Nanobody recognition of a toxin from Gammaproteobacteria

The target, a gammaproteobacterial toxin or possibly one domain of it: MKYQLTEDADRDVKEILAYSVKSFGVAQTENYFEALKKCIELLADNPNMGNSAEDILPEYLRFPHESHIIFYKNLSSSILVVRILHERMDPKLHLKK

The starting binder, a nanobody (VHH): QVQLQESGGGLVQAGGSLRLSCATSTHISRIYYLAWFRQAPGKEREFVAVLNTFSDSTDYANSVKNRFTISRDNAKNTVYLQMNSLKPEDTAVYYCAASLVAYNPGDPAEYDNWGQGTQVTVSS

The two are predicted to dock like this:
Amino acid sequence: MKYQLTEDADRDVKEILAYSVKSFGVAQTENYFEALKKCIELLADNPNMGNSAEDILPEYLRFPHESHIIFYKNLSSSILVVRILHERMDPKLHLKK
Amino acid sequence: QVQLQESGGGLVQAGGSLRLSCATSTHISRIYYLAWFRQAPGKEREFVAVLNTFSDSTDYANSVKNRFTISRDNAKNTVYLQMNSLKPEDTAVYYCAASLVAYNPGDPAEYDNWGQGTQVTVSS
Repeated sequence: MKYQLTEDADRDVKEILAYSVKSFGVAQTENYFEALKKCIELLADNPNMGNSAEDILPEYLRFPHESHIIFYKNLSSSILVVRILHERMDPKLHLKK
Repeated sequence: QVQLQESGGGLVQAGGSLRLSCATSTHISRIYYLAWFRQAPGKEREFVAVLNTFSDSTDYANSVKNRFTISRDNAKNTVYLQMNSLKPEDTAVYYCAASLVAYNPGDPAEYDNWGQGTQVTVSS
């Protein structure tokens, strides 16, 4: 099963990678990026692994990965990754629509 | 460190086609942006196309839109540039570039990893 990213989720990834390169260097960031991508692929293959995030928006699921939380929803043949937020962020402030 | 090697350049008549390849030394899943740039003699290196390997989104310079297509084959660790309807003004050395981070992925200054380039010459 494949995944799709919203524009916001893609921007979240860009910001995570930029912070990680600055803080931990290129090699650590490459490892993190590969692991993040593998995690999202696993979610696409097992879309019900995440916990309900219906307290925030209908049909949303969440799954923790390292210091971030992947917010996604099921589509007919894929998952849609909506946001990837740091675990300390308030998801209600960042998950609109 | 990502090493990049372009191939597939050559001499072609206007209206013809070429496909460039860029082999990467690491799996594409470890690279965020893969891009093609080109440089004609006496000119600055200019953006041609970029692929976001995570979202699969692509973008192109206006001068090559609808004629060039960037694509990839993850199993071969290769990114491609299919160039159709070639014009003499497409004559340049074409470079593959890779970056983990780029705020402006069309800006060559944001890329740390570059291939050696492959010559494309389009005759009139």

The site spans two helical stretches of the toxin, Asp10 to Val21 and Val26 to Ile40, and the strand residues Tyr3 and Leu5. Nonpolar target side chains such as Val13, Leu17 and Phe33 lie among charged ones, including Asp10, Lys14, Glu30, Glu34 and Lys37. The nanobody meets this surface with its three binding loops, CDR1, CDR2 and CDR3. Numbering runs sequentially along each chain and follows no antibody scheme.

All structures and binding effects described here are computed predictions, and none has been measured. Each design is made from and compared with the current lead, which at first is the starting nanobody.

Design 1. The binder takes histidine in place of Arg30, a CDR1 residue that forms salt bridges with target Glu30 and Glu34 and a hydrogen bond with Asn31. The design underperforms the current lead in silico. Histidine touches and hydrogen-bonds to target Glu34 alone. Being shorter and mostly uncharged, it probably cannot span this acidic patch as arginine does.

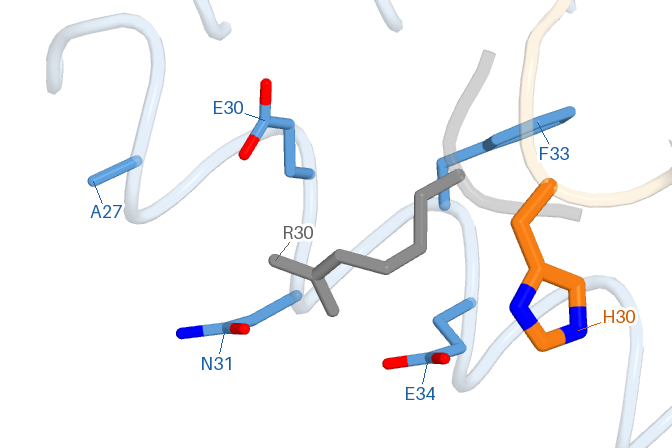
Histidine (orange) in place of binder Arg30 (gray), with target Ala27, Glu30, Asn31, Phe33 and Glu34 (blue). In every panel, a dashed line is a polar contact in that particular model; only those that persist from model to model count as bonds in the text.

Design 2. Alanine stands in place of binder Ser29, which only grazes target Phe33, Glu34 and Lys37. Computed performance is about level, and serine stays. The alanine backbone forms a hydrogen bond with target Lys37, while binder Tyr33 comes to rest against target Lys14. The serine hydroxyl appears to contribute little in this setting.

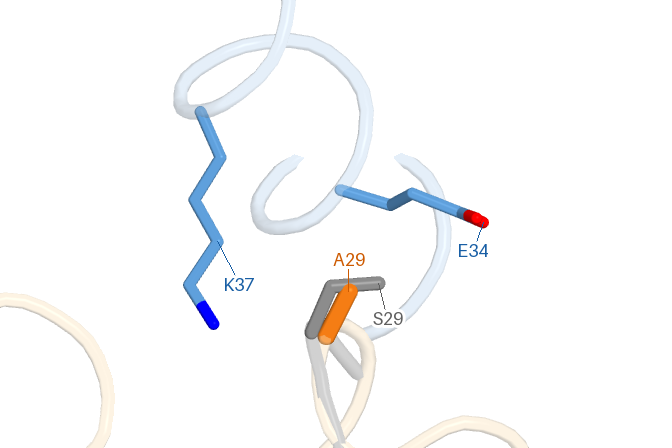
Alanine in place of binder Ser29, with target Glu34 and Lys37.

Design 3. CDR2 receives tryptophan in place of Phe54, whose ring nestles among target Tyr3, Leu5, Val13, Phe33, Lys37 and Ile40 while its backbone hydrogen-bonds to Tyr3. In silico, the design underperforms by a wide margin. Its position on the toxin cannot be predicted reliably, so no new contacts can be assigned. The larger indole ring plausibly overfills the pocket.

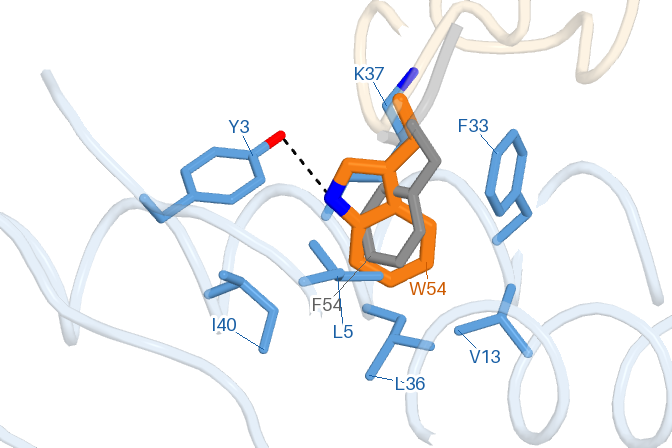
Tryptophan in place of binder Phe54, with target Tyr3, Leu5, Val13, Phe33, Leu36, Lys37 and Ile40.

Design 4. The substitution is isoleucine in place of Tyr32 in CDR1. The tyrosine lies against target Val13, Lys14, Leu17 and Phe33 and hydrogen-bonds to the side chain and backbone of Asp10. This design underperforms in silico. Isoleucine reaches only target Leu17 and Phe33, and binder Arg30 loses its close fit against target Glu30. A short hydrocarbon seems unable to replace a ring that also delivers a hydroxyl to a polar partner.

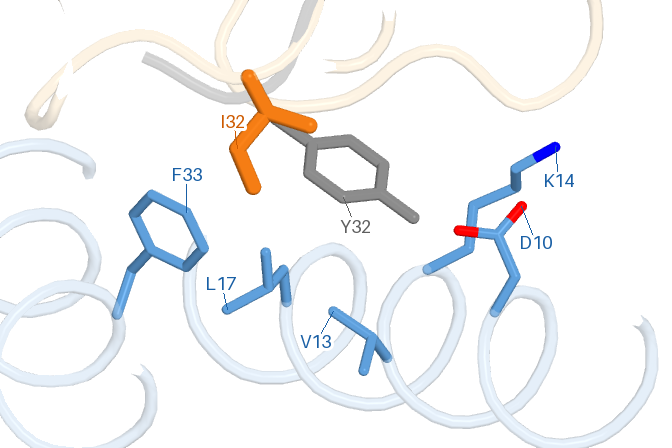
Isoleucine in place of binder Tyr32, with target Asp10, Val13, Lys14, Leu17 and Phe33.

Design 5. Leucine is tried in place of binder Phe54, which fills the pocket between the target's strand and helices as far as Ile40. The design outperforms the starting nanobody in silico and becomes the current lead. Leucine keeps the backbone hydrogen bond to target Tyr3 and the contacts with Tyr3, Leu5, Val13, Phe33 and Lys37. It no longer reaches target Ile40, and binder Tyr103 parts from target Ala18. Lost contacts do not explain a gain, but a smaller, more flexible nonpolar side chain may sit here with less strain.

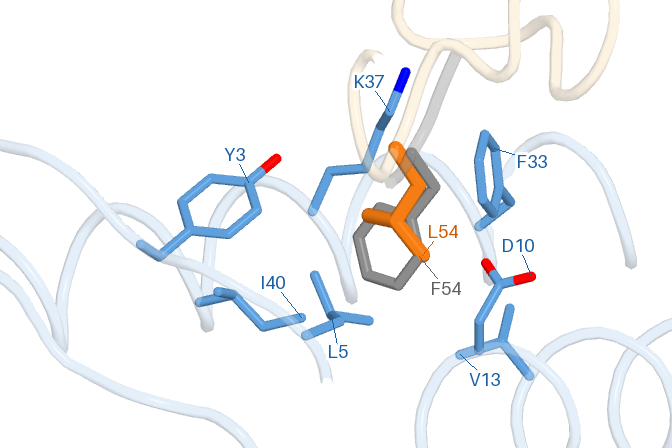
Leucine in place of binder Phe54, with target Tyr3, Leu5, Asp10, Val13, Phe33, Lys37 and Ile40.

Design 6. CDR3 takes isoleucine in place of Leu100, which in the current lead touches target Leu17, Thr29, Glu30 and Phe33. The result outperforms that lead in silico, so Ile100 is carried forward with Leu54. Isoleucine gives up target Leu17 but keeps the other neighbors, and binder Tyr103 returns to target Ala18. Since the two residues are isomers, shape is the likely cause: branching nearer the backbone may seat the loop more favorably.

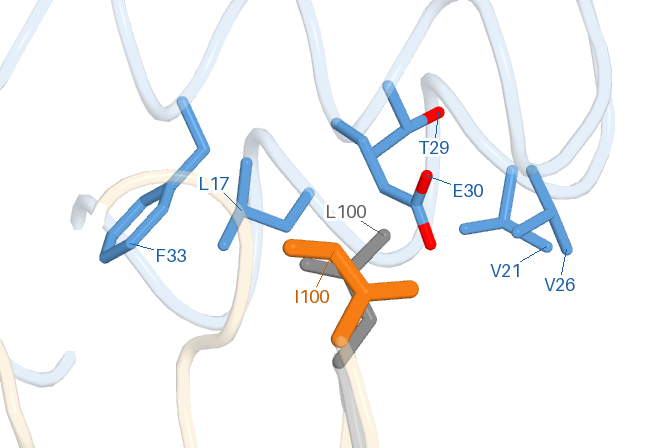
Isoleucine in place of binder Leu100, with target Leu17, Val21, Val26, Thr29, Glu30 and Phe33.

Design 7. The binder carries aspartate in place of Leu54, the residue enclosed by target Tyr3, Leu5, Val13, Phe33 and Lys37. It underperforms the current lead severely in silico, and no dependable model of the complex emerges. Aspartate is not far from leucine in size, so the probable cost is stripping water from a charged group in a largely nonpolar pocket, even with target Lys37 nearby.

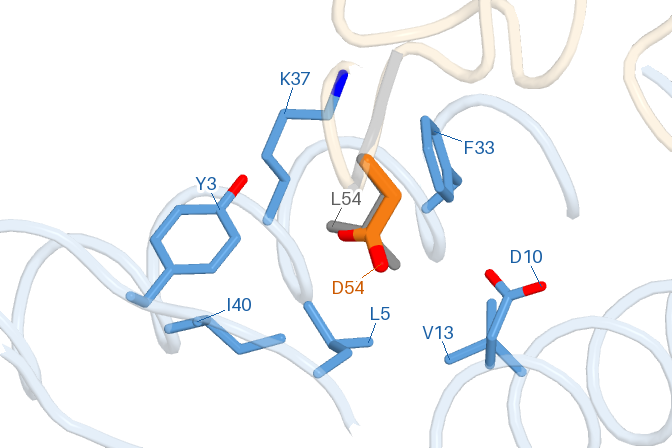
Aspartate in place of binder Leu54, laid onto the earlier design's pose, with target Tyr3, Leu5, Asp10, Val13, Phe33, Lys37 and Ile40.

Design 8. Threonine goes in place of Val101, a CDR3 residue resting on target Leu17 and Ala18. The design roughly matches the current lead in silico and is not adopted. Threonine touches target Val21 instead, and binder Tyr103 gains contact with target Lys14. This position apparently tolerates a hydroxyl on a side chain of similar shape.

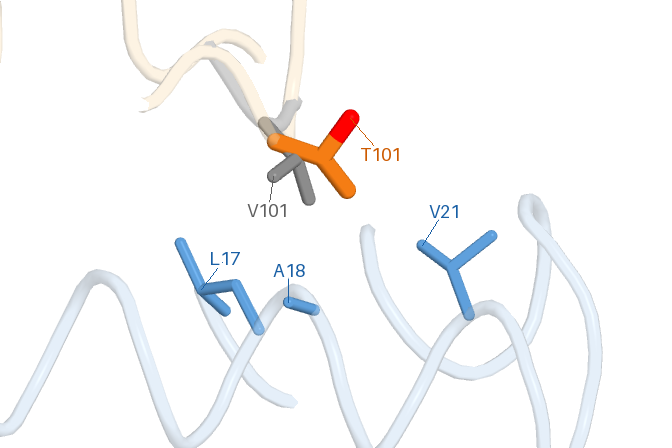
Threonine in place of binder Val101, with target Leu17, Ala18 and Val21.

Design 9. This design has isoleucine in place of binder Leu54, which contacts target Tyr3, Leu5, Val13, Phe33 and Lys37. Performance in silico is essentially unchanged, and leucine remains. Isoleucine keeps the same neighbors and the backbone hydrogen bond, although binder Tyr32 loses its bond to the backbone of target Asp10 and binder Tyr33 no longer leans on target Lys14. The pocket seems more sensitive to size and polarity than to branching.

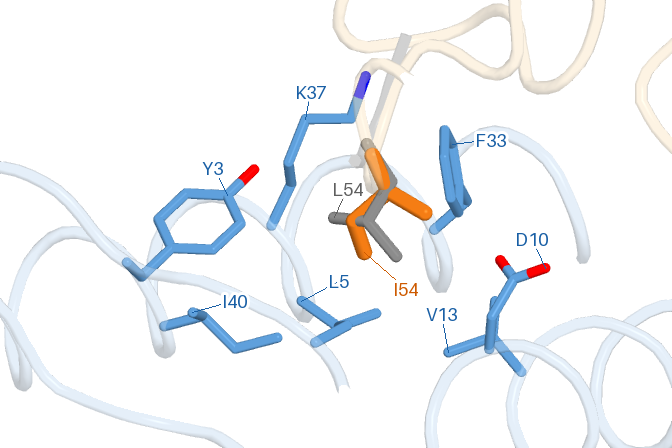
Isoleucine in place of binder Leu54, with target Tyr3, Leu5, Asp10, Val13, Phe33, Lys37 and Ile40.

Design 10. Aspartate is set in place of Tyr103, whose ring extends from CDR3 to target Ala18. The design neither outperforms nor underperforms appreciably in silico, and tyrosine is kept. Aspartate merely brushes target Lys14. That so large a chemical change matters so little suggests a peripheral position.

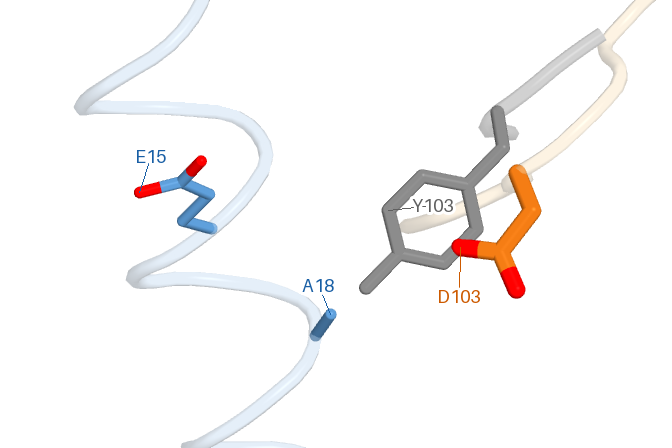
Aspartate in place of binder Tyr103, with target Glu15 and Ala18.

Design 11. The binder receives leucine in place of Tyr32, which hydrogen-bonds to target Asp10 and covers Val13, Lys14, Leu17 and Phe33. In silico it underperforms the current lead. Like isoleucine before it, leucine retains only target Leu17 and Phe33. Binder Ser29 and Tyr33 also lose their close fit against target Glu34 and Lys14, respectively. Nonpolar character alone seems insufficient here, though neither substitution separates the value of the ring from that of its hydroxyl.

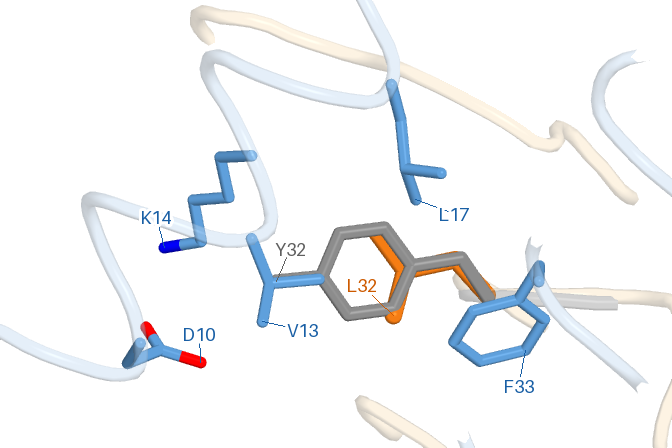
Leucine in place of binder Tyr32, with target Asp10, Val13, Lys14, Leu17 and Phe33.

Design 12. Arginine appears in place of binder Tyr33, which now lies along target Lys14 and hydrogen-bonds to it. The design underperforms in silico. Arginine brings a positive charge close to that lysine, making repulsion the likely cause. Binder Tyr32 also loses its bond to the backbone of target Asp10, and binder Val101 leaves target Leu17.

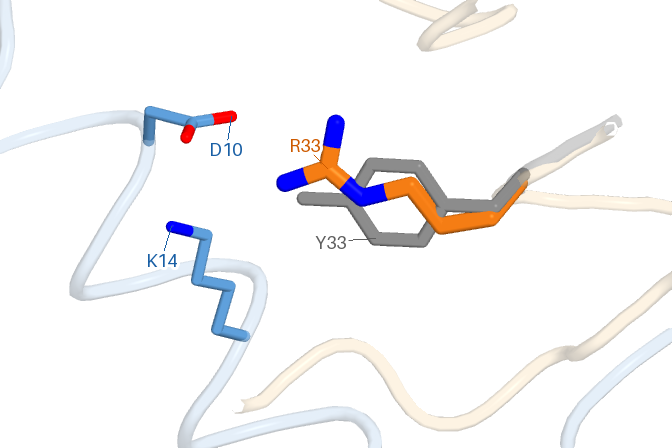
Arginine in place of binder Tyr33, with target Asp10 and Lys14.

Design 13. Phenylalanine in place of binder Leu54 restores the starting residue, now alongside Ile100. The leucine occupies the nonpolar pocket, with its backbone bonded to target Tyr3. The design underperforms the current lead heavily in silico. The ring keeps leucine's neighbors and regains target Ile40, but the backbone hydrogen bond is absent, perhaps because the extra bulk displaces the loop. The direction agrees with design 5, and the larger effect may reflect the changed residue at binder position 100.

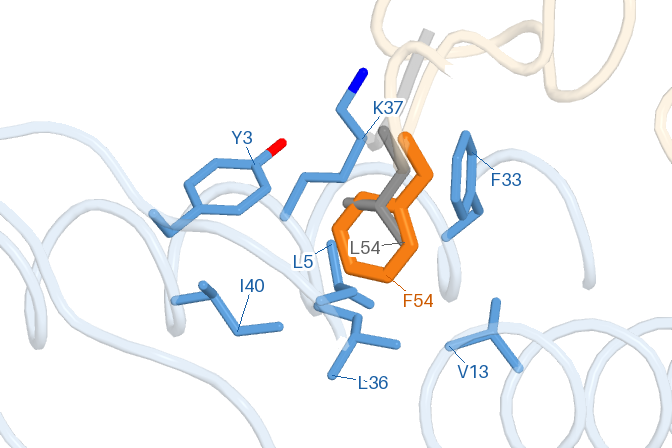
Phenylalanine in place of binder Leu54, with target Tyr3, Leu5, Val13, Phe33, Leu36, Lys37 and Ile40.

Design 14. CDR1 takes arginine in place of Ile28, which has only glancing contact with target Lys37. In silico, this design greatly underperforms. Arginine hardly engages that lysine either, but binder Ser29 loses its fit against target Glu34, and the salt bridge from binder Arg30 to target Glu30 breaks. The effect may be indirect, with isoleucine supporting the loop shape that positions its neighbors.

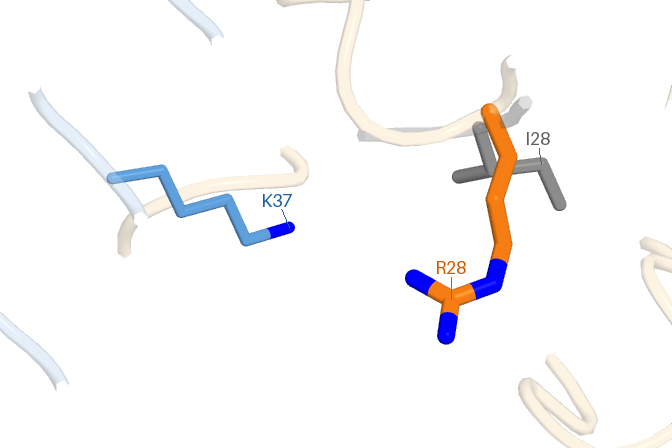
Arginine in place of binder Ile28, with target Lys37.

Design 15. Tryptophan is introduced in place of Ala102, a CDR3 residue that scarcely meets target Lys14. The design underperforms the current lead in silico. The indole finds no more contact than alanine does, while binder Tyr32 loses its bond to the backbone of target Asp10 and binder Val101 separates from target Leu17. The added bulk probably disturbs the surrounding fit.

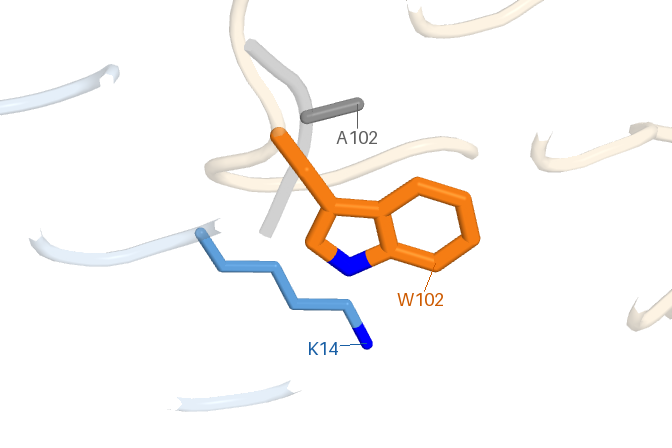
Tryptophan in place of binder Ala102, with target Lys14.

Design 16. The substitution is isoleucine in place of binder Arg30, the partner of target Glu30, Asn31 and Glu34. The result underperforms in silico. Isoleucine still touches the glutamates but forms neither the salt bridges nor the hydrogen bond, and binder Ser29 sits less closely against target Glu34. Together with the histidine result, this suggests that the patch rewards charge and polar bonding beyond simple contact.

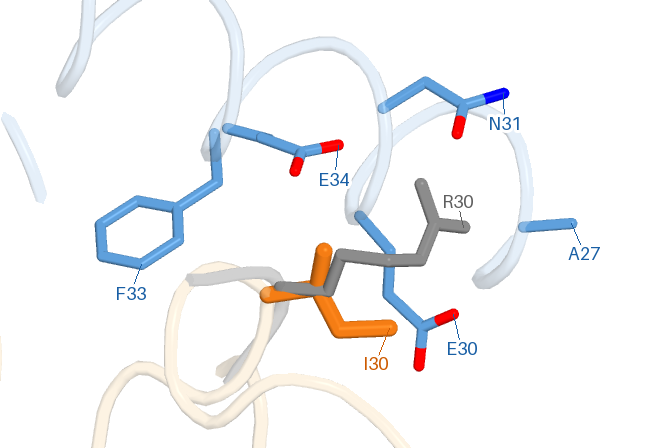
Isoleucine in place of binder Arg30, with target Ala27, Glu30, Asn31, Phe33 and Glu34.

Design 17. Lysine stands in place of binder Ser29, which in the current lead touches and hydrogen-bonds to target Glu34. In silico, the design underperforms. Lysine leaves that glutamate, runs alongside target Lys37 and forms a salt bridge with target Glu41. The new ion pair presumably fails to repay the lost hydrogen bond and the cost of ordering a long side chain.

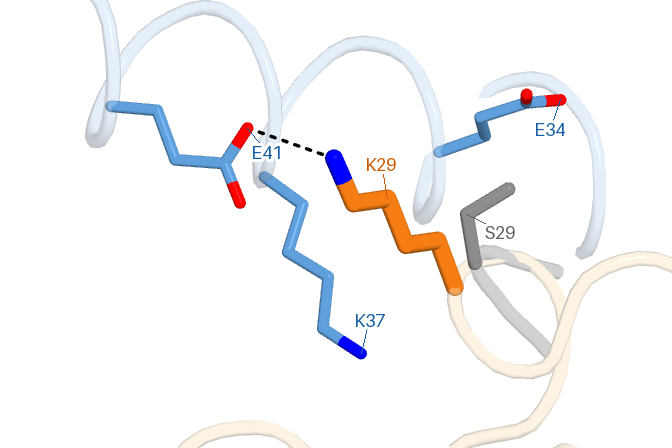
Lysine in place of binder Ser29, with target Glu34, Lys37 and Glu41.

Design 18. The binder has tryptophan in place of Tyr33, which flanks and hydrogen-bonds to target Lys14. The design is about on par with the current lead in silico, and tyrosine stays. Tryptophan lies against the lysine without the hydrogen bond. Binder Ile100 gains target Leu17, while binder Tyr32 loses its bond to the backbone of target Asp10. Either uncharged aromatic ring seems an acceptable neighbor for the lysine.

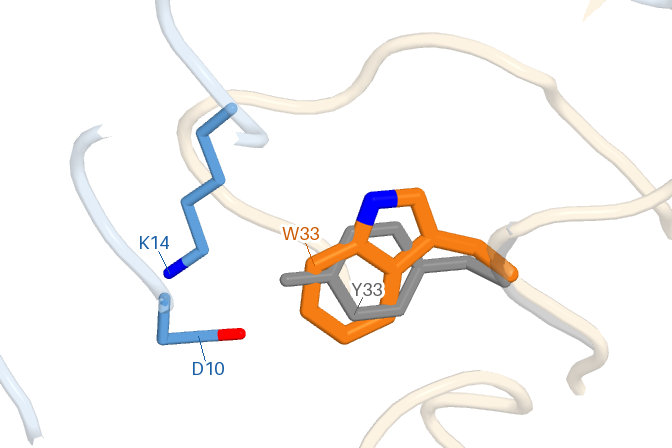
Tryptophan in place of binder Tyr33, with target Asp10 and Lys14.

The best binder overall is design 6, with leucine in place of Phe54 and isoleucine in place of Leu100. It far outperforms the starting nanobody in silico, and its interface is predicted with confidence.

Its sequence: QVQLQESGGGLVQAGGSLRLSCATSTHISRIYYLAWFRQAPGKEREFVAVLNTLSDSTDYANSVKNRFTISRDNAKNTVYLQMNSLKPEDTAVYYCAASIVAYNPGDPAEYDNWGQGTQVTVSS

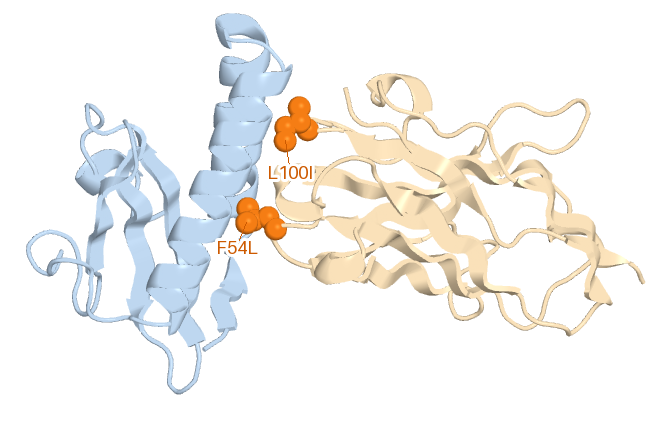
The whole final complex, with the target pale blue, the binder pale orange and the substituted binder side chains Leu54 and Ile100 as orange spheres.

Against this toxin, the predictions favor a closely fitted nonpolar center supported by specific polar contacts. Binder position 54 does best with leucine or isoleucine in the pocket lined by target Tyr3, Leu5, Val13, Phe33 and Lys37. At binder position 100, isoleucine is preferred to leucine against target Thr29, Glu30 and Phe33. In CDR1, the favored residues are arginine at 30 for target Glu30 and Glu34, tyrosine at 32 for target Asp10 and the adjoining nonpolar surface, and an aromatic residue at 33 beside target Lys14. Binder positions 29 and 102 appear best kept small, whereas 101 accepts threonine and 103 accepts aspartate.

The predictions weigh most heavily against phenylalanine, tryptophan or aspartate at binder position 54, and against arginine in place of Ile28, even though that residue hardly meets the target. They also disfavor giving up the polar contacts of binder Arg30 or Tyr32, and placing a positive charge at binder position 33.